Biochemist: The target is a chemotaxis protein from Thiomicrospira.

Target sequence: MKDVNISDQKDNDYDDERLHKTIRFVVFSLEDERYGLSVNRIREVLRVGQIRQVPGSSAEVLGVINVRGIIITVVSARRLFRLPDKPLSDQARIIVVELDDEHAIGLLVDQVQEVQDIPEHLFESLSNYNNSRGAKGISSIAHYRDQVIIQVDLESLFE

Starting minibinder: NNDYEELDEEEIREFFAEYYPGDPERAEYLFDLYKDIISEGGSPDSKKHLKQFLSQLSFFFSIFQ

A model of the two together, with the target as the first chain:
């Protein structure tokens, strides 16, 4: 009876997760959506303090902060993803990310959830779904542990 | 060229004036902002820190224009 449950075997594509390469993400939220940023792109996570506004900057720029003598520009992730603003809560965080060798940015998010190791093969590219127009700043999504995790593409978000 | 050389207030003000030559009100506001941030006891006034501040502003203003 070795052929019993062949259909069950096809439905368990992620049974191989222990054998596949994983990528470590910091998971953050905007509204009820979960987003992943690779840990190797993250310098640190900060509580939200005073952000000094800079007149004449674009709507996405909230201002600047001083992080141990380094000036970091802070942008709103909600505005980058075209979501309505939300009053800051004590759960809000600034994720400081490396954009390139010379530039880092602070990303204001609703909440930082946790760190997850997600099997690489679970991510499905959105370009396969919408070849004419991909979502800006989003490269792929994964279904993992009954959650949808949206992978952020920092390069396209600030290109 | 010593990027760690300290600058006096007038030299720093001139940097901001040259960076925004058509907008003296913005240049003055940015100068005051820079001084305010530095006075928090973080970094000393230096050419390196001024250049880093201006580079951050210029980079992110250009992305979102």
């Amino acid at each position: 009876m070795k052929d019993v449950n062949i259909s069950d075997q096809k439905d368990n594509d992620y049974d191989d997760e222990r054998l596949h390469k994983t990528i470590r993400f910091v998971v953050f939220s905007l509204e009820d959506e979960r987003y992943g940023l690779s840990v190797n792109r993250i310098r640190e996570v900060l509580r939200v303090g005073q952000i000094r506004q800079v007149p004449g900057s674009s709507a996405e720029v909230l201002g600047v902060i001083n992080v141990r003598g380094i000036i970091i520009t802070v942008v709103s992730a909600r505005r980058l993803f075209r979501l309505p603003d939300k009053p800051l809560s004590d759960q809000a965080r600034i994720i400081v990310v490396e954009l390139d060798d010379e530039h880092a940015i602070g990303l204001l998010v609703d909440q930082v959830q946790e760190v997850q190791d997600i099997p690489e093969h679970l991510f499905e590219s959105l370009s396969n779904y919408n070849n004419s127009r991909g979502a800006k700043g989003i490269s792929s999504i994964a279904h993992y542990r009954d959650q949808v995790i949206i992978q952020v593409d920092l390069e396209s978000l600030f290109e | 060229n010593n990027d760690y050389e300290e600058l006096d207030e007038e030299e720093i003000r001139e940097f901001f004036a040259e960076y925004y030559p058509g907008d003296p009100e913005r240049a003055e506001y940015l100068f005051d902002l820079y001084k305010d941030i530095i006075s928090e006891g973080g970094s000393p006034d230096s050419k390196k820190h001024l250049k880093q501040f201006l580079s951050q502003l210029s980079f992110f203003f250009s992305i979102f224009q």

Structural biologist: All the structures and binding effects here are computed, and none is measured in a laboratory.

Biochemist: Does Ile37Thr/Gln52Glu/Phe64Asn make the binder hold more tightly or more loosely?

Structural biologist: More loosely, by prediction, with no reliable pose. Originally, binder Ile37 and Gln52 both contact target Ile71, while Phe64, in a loop, nestles against target Val61, Val75, Leu80 and Phe158. Losing hydrophobic contact may hurt, but the edits can't be separated.

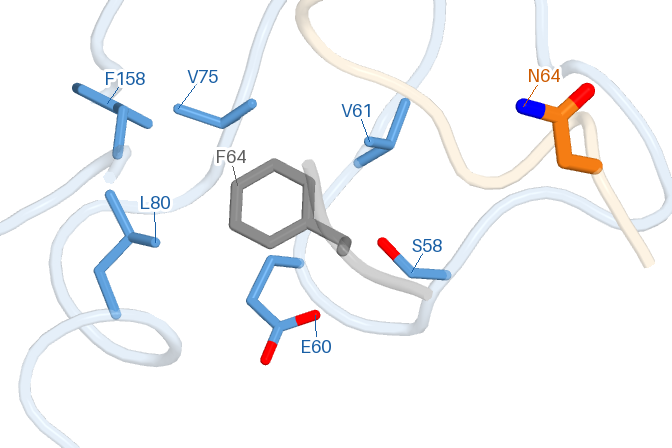
Phe64Asn, overlaid on the earlier pose near target Val61, Val75, Leu80 and Phe158, with the old side chain gray, the new orange and target residues blue. Here and below, any dashes link polar atoms that lie close in one sampled model; the description keeps to bonds found in a majority of the models.

Biochemist: Does Arg26Pro improve recognition of the target?

Structural biologist: No, predicted recognition is about the same. Arg26, in the binder's second helix, only grazes target Pro55 and Gly56, so little is lost when proline makes no lasting contact. The starting design remains the parent sequence.

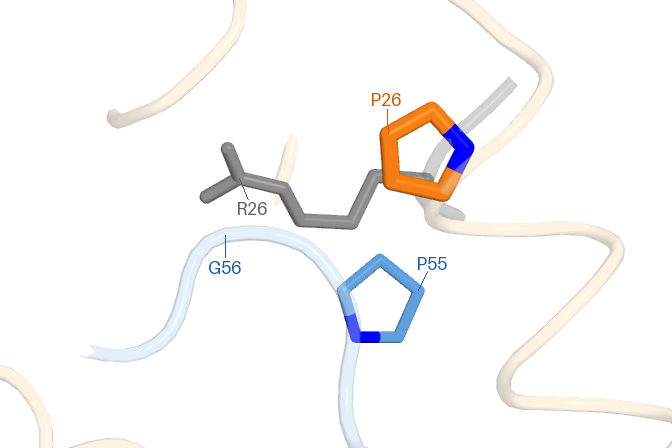
Arg26Pro beside target Pro55 and Gly56.

Biochemist: Does Phe61Thr bind more tightly than the parent sequence?

Structural biologist: No, modelled binding is essentially unchanged, and Phe61 stays. Threonine gives up this third-helix ring's packing against target Val54 and Ser57, though a new backbone hydrogen bond from binder Gly41 to target Asn66 may compensate.

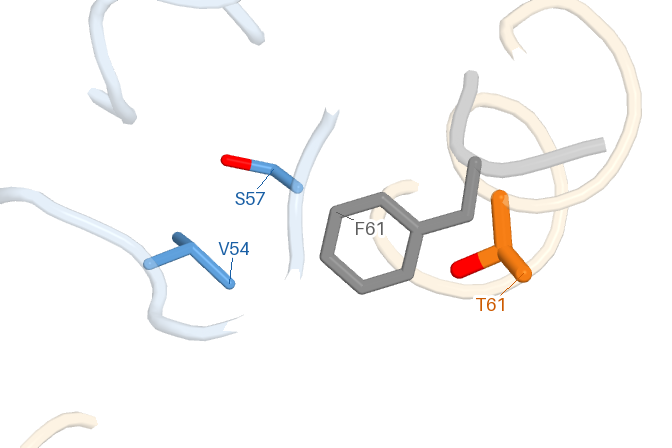
Phe61Thr beside target Val54 and Ser57.

Biochemist: Would Asp36Glu/Ile37Phe bind more weakly or more strongly?

Structural biologist: More strongly, the prediction says, so both edits carry forward. In the second helix, Glu36 preserves the salt bridge to target Arg52. Phe37 keeps isoleucine's contacts with target Asn66 and Ile71 and also reaches Val64 and Ile65. The ring plausibly covers that strand better, though neither edit appears alone.

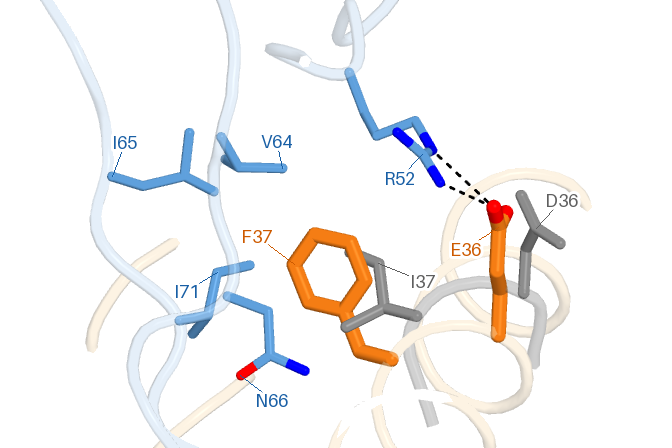
Asp36Glu/Ile37Phe with target Arg52, Val64, Ile65, Asn66 and Ile71.

Biochemist: Is Phe60Leu expected to keep, gain or lose binding?

Structural biologist: It is expected to gain, and joins the parent sequence. Both side chains touch target Val54, Ser57, Val61 and Thr73. Perhaps the smaller leucine lets the third helix settle, since binder Gln56, Phe59 and Ile63 pick up contacts with target Thr73, Ile105 and Val61, respectively.

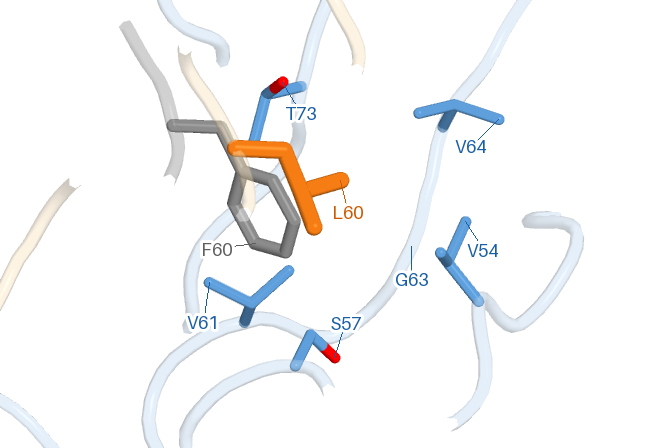
Phe60Leu among target Val54, Ser57, Val61 and Thr73.

Biochemist: How would affinity compare with Leu33Tyr/Glu36Lys/Phe61Ile?

Structural biologist: Predicted affinity is far lower, and no pose is trustworthy. In the parent sequence, Leu33 lies against target Arg52, Glu36 pairs with its charge, and Phe61 covers target Val54, Gly56 and Ser57. Lysine could repel that arginine, but the other edits may contribute.

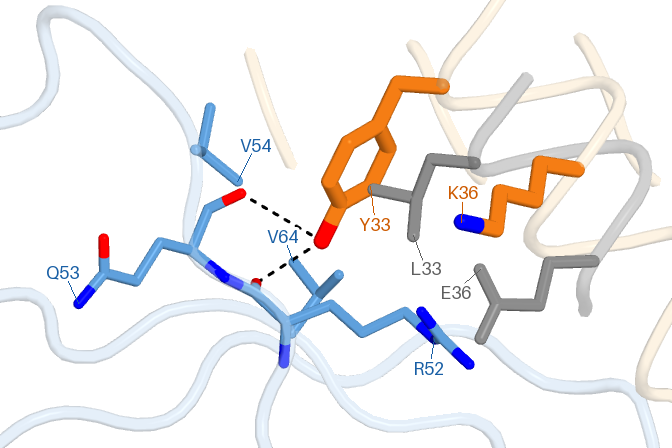
Leu33Tyr/Glu36Lys near target Arg52, Gln53, Val54 and Val64.

Biochemist: Is binding tighter or looser with Glu40His/His49Glu/Leu60Asn?

Structural biologist: Looser, as modelled. Binder positions 40 and 49 go from marginal contact to nothing steady. Asn60 hydrogen-bonds to target Ser57 and Thr73 but loses Val61, and binder Gln52 loses its bond to target Ile71's backbone. Polar bonds may be a poor substitute for leucine's packing, although three edits share this result.

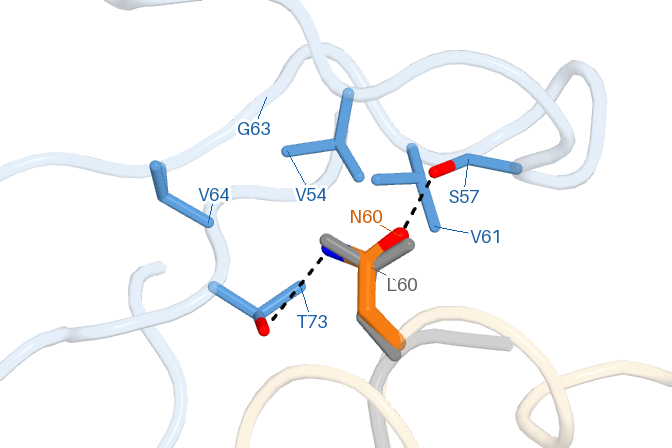
Leu60Asn among target Val54, Ser57, Val61 and Thr73.

Biochemist: Does Leu33Asn give better recognition?

Structural biologist: No, computed recognition is far worse. Asparagine abandons leucine's packing on target Arg52. Binder Tyr29 also loses its hydrogen bond to target Gln53, and Phe37 slips off target Ile65 and Asn66. I infer that leucine helps seat the whole second helix.

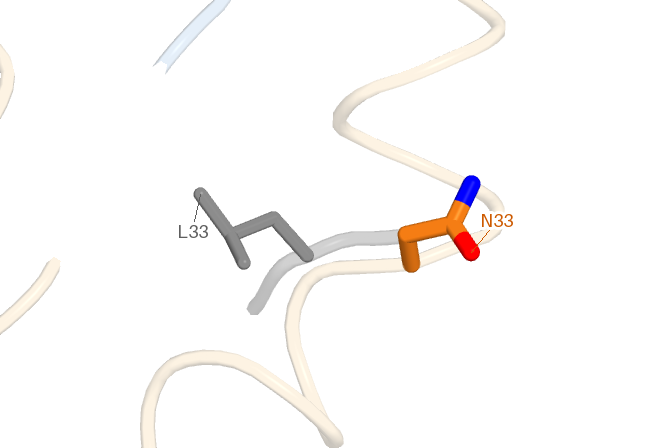
Leu33Asn, with the old binder overlaid on the new pose and no target residue near enough to draw.

Biochemist: Does Arg26Tyr/Leu60Phe/Phe61Trp tighten binding?

Structural biologist: No, predicted binding is much weaker, even though Tyr26 gains packing and a hydrogen bond at target Pro55. Phe60 touches the same residues as leucine but undoes an earlier gain, and Trp61 retains only target Gly56, losing Val54 and Ser57. Adjacent bulky rings may crowd this surface.

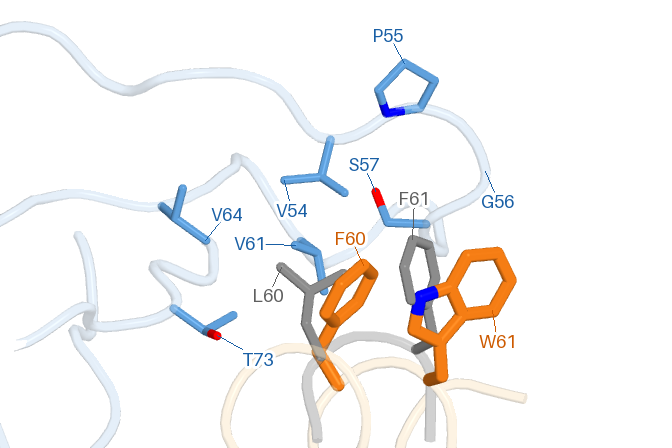
Leu60Phe/Phe61Trp against target Val54, Gly56, Ser57, Val61 and Thr73.

Biochemist: Would His49Phe be weaker or stronger?

Structural biologist: Stronger, by prediction, and it is kept. Histidine, in the third helix, merely brushes target Gly69, whereas phenylalanine rests on both Gly69 and Ile71. Glycine has no side chain, which probably leaves room for a flat, nonpolar ring.

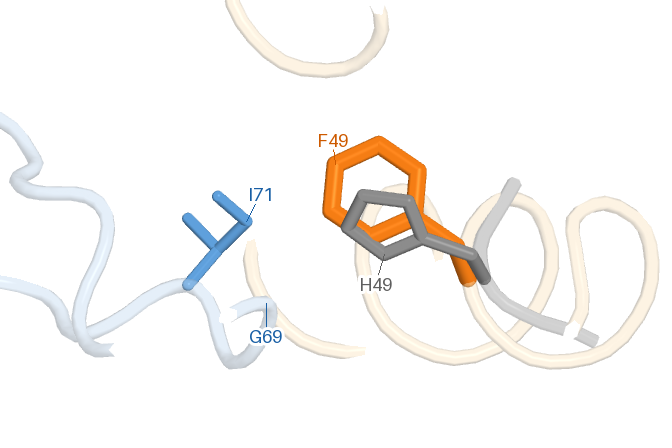
His49Phe beside target Gly69 and Ile71.

Biochemist: Should Glu40Gln/Leu57Gly keep, gain or lose binding?

Structural biologist: It is expected to lose a great deal. Binder Glu40 now has a salt bridge to target Arg52 and a hydrogen bond to Asn66, and neutral glutamine forfeits both. Gly57 drops leucine's contact with target Val54 and may loosen the third helix. Either edit could be responsible.

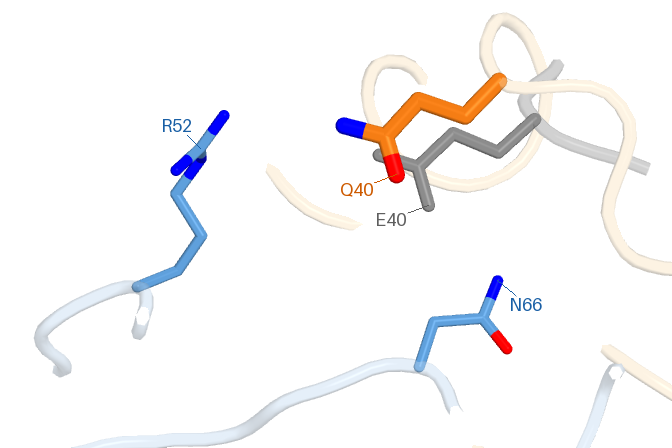
Glu40Gln near target Arg52 and Asn66.

Biochemist: Imagine changing only Tyr29Phe. How does affinity compare?

Structural biologist: Computed affinity is lower. The second-helix ring still lies on target Pro55 and adds Val54, but without the hydroxyl it cannot hydrogen-bond to target Gln53's backbone. That bond seems worth more than the extra packing.

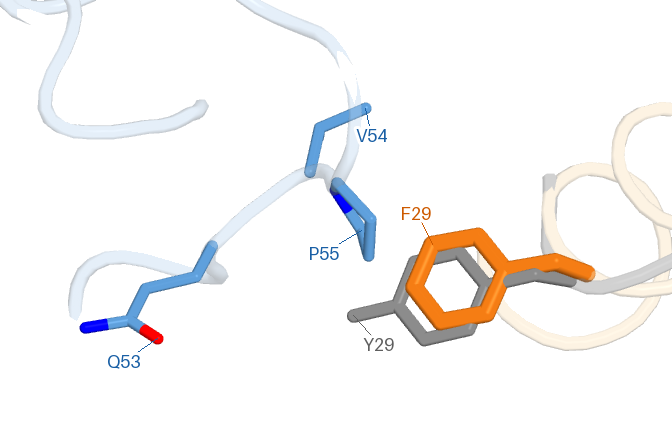
Tyr29Phe with target Gln53, Val54 and Pro55.

Biochemist: Does Phe59Leu bind more tightly or more loosely?

Structural biologist: Neither, as modelled, so Phe59 stays. Leucine, in the third helix, holds on to target Leu99 and His103 but loses Ile105, while binder Ser55 gains a hydrogen bond to His103. This patch appears to accept either hydrophobic side chain.

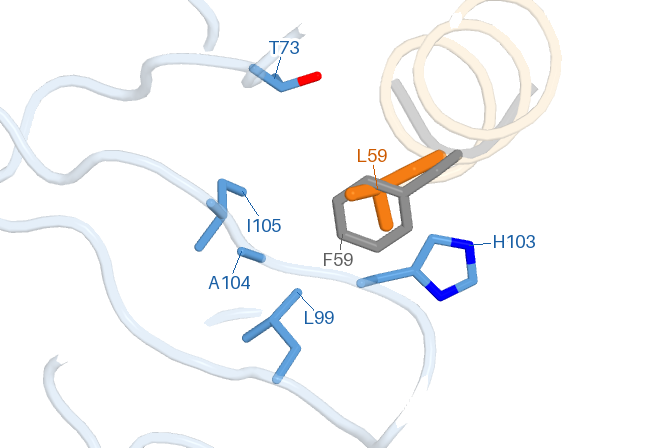
Phe59Leu near target Leu99, His103 and Ile105.

Biochemist: Does recognition improve with Phe37Asp/Gln56Glu?

Structural biologist: No, it is predicted to worsen sharply. Asp37 forms a salt bridge with target Arg52 but loses the ring's contact with Val64, and Glu56 adds a hydrogen bond to target Thr73's backbone. Both put charge beside target Ile71, and shedding water there may cost more than the new bonds repay.

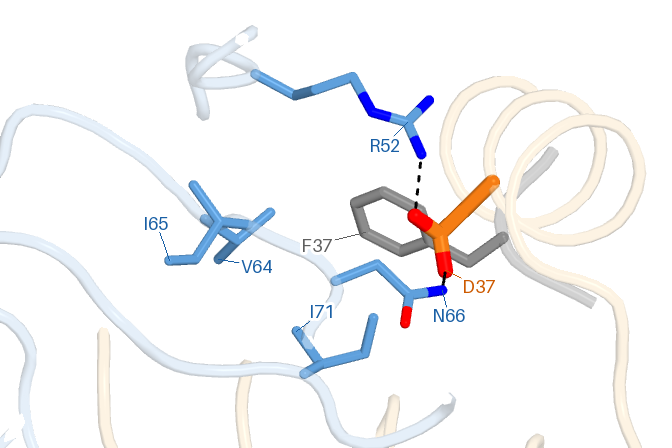
Phe37Asp among target Arg52, Val64, Asn66 and Ile71.

Biochemist: Does Gly41Met/Gln56Thr/Leu57Ile bind more tightly?

Structural biologist: Yes, in the prediction, and all three carry forward. Met41, in a binder loop, leans on target Gly69, which glycine scarcely reached. Thr56 trades a hydrogen bond to target Thr73 for one to Ile71's backbone, while Ile57 has less contact with target Val54 than leucine did. No single edit can take the credit.

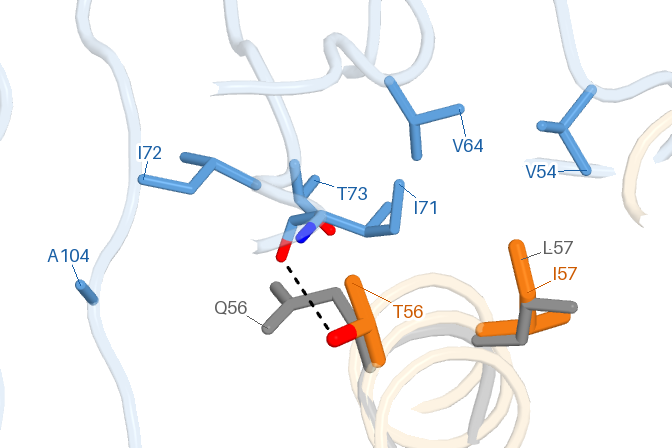
Gln56Thr/Leu57Ile near target Val54, Val64, Ile71 and Thr73.

Biochemist: Would Glu9Asp/Ser58Asp/Ile63Leu weaken or strengthen binding?

Structural biologist: The prediction is stronger binding, making this the parent sequence. Binder positions 9 and 58 have no stable target contact before or after. Leu63, in the final loop, keeps a backbone hydrogen bond to target Ser58 and packing on Val61, and adds Ile105. That reach may help, though this step doesn't isolate it.

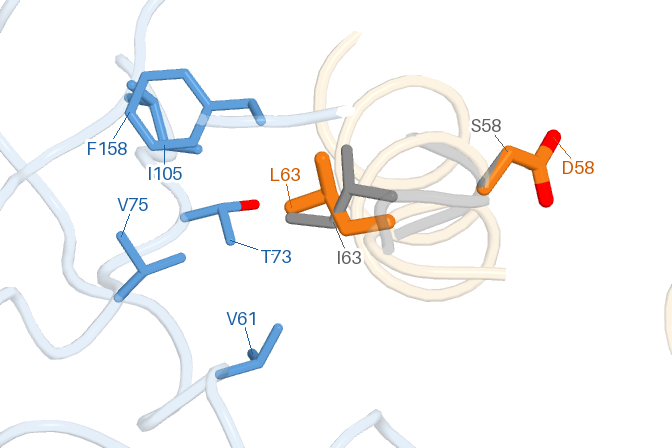
Ser58Asp/Ile63Leu near target Val61, Val75, Ile105 and Phe158.

Biochemist: On this parent sequence, does Phe59Leu keep, gain or lose binding?

Structural biologist: It is expected to keep it, and isn't adopted. Leucine now matches the ring's contacts with target Leu99, His103 and Ile105. Small gains elsewhere, including binder Ser55's hydrogen bond to His103, bring no clear benefit.

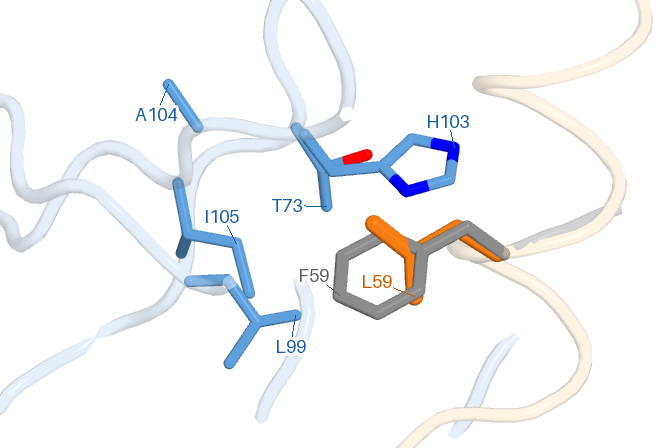
Phe59Leu against target Leu99, His103 and Ile105.

Biochemist: Which design is best overall?

Structural biologist: The one completed by Glu9Asp/Ser58Asp/Ile63Leu. It has a confidently modelled interface and is predicted to bind far better than the start.

Final sequence: NNDYEELDDEEIREFFAEYYPGDPERAEYLFDLYKEFISEMGSPDSKKFLKQFLSTIDFLFSLFQ

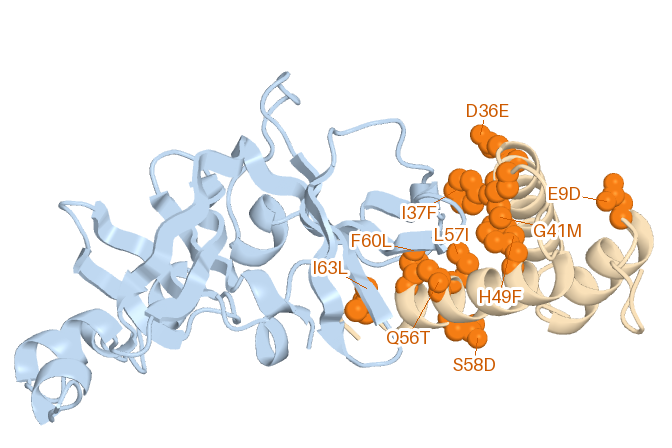
The final complex, with the target pale blue, the binder pale orange and side chains that differ from the start as orange spheres.

Biochemist: What does this target want from a binder?

Structural biologist: The predictions favor broad nonpolar packing with a few well-placed polar groups. On the binder's second helix, that means Tyr29's hydroxyl for target Gln53's backbone, and Leu33 with acidic residues at 36 and 40 around target Arg52. Binder Phe37 and Phe49 cover target Ile71, while Met41 reaches target Gly69 and Thr56 bonds to Ile71's backbone.

Farther along, leucine suits binder position 60 better than phenylalanine, and either serves at 59. Binder Leu63 and Phe64 cover the hydrophobic surface around target Val61.

The single edits argue against asparagine at binder position 33 and removing Tyr29's hydroxyl. Less certainly, because the evidence comes from combined edits, avoid positive charge at 36, neutralizing 40, acids at 37 and 56, glycine at 57, tryptophan at 61, and small polar residues at 60 or 64.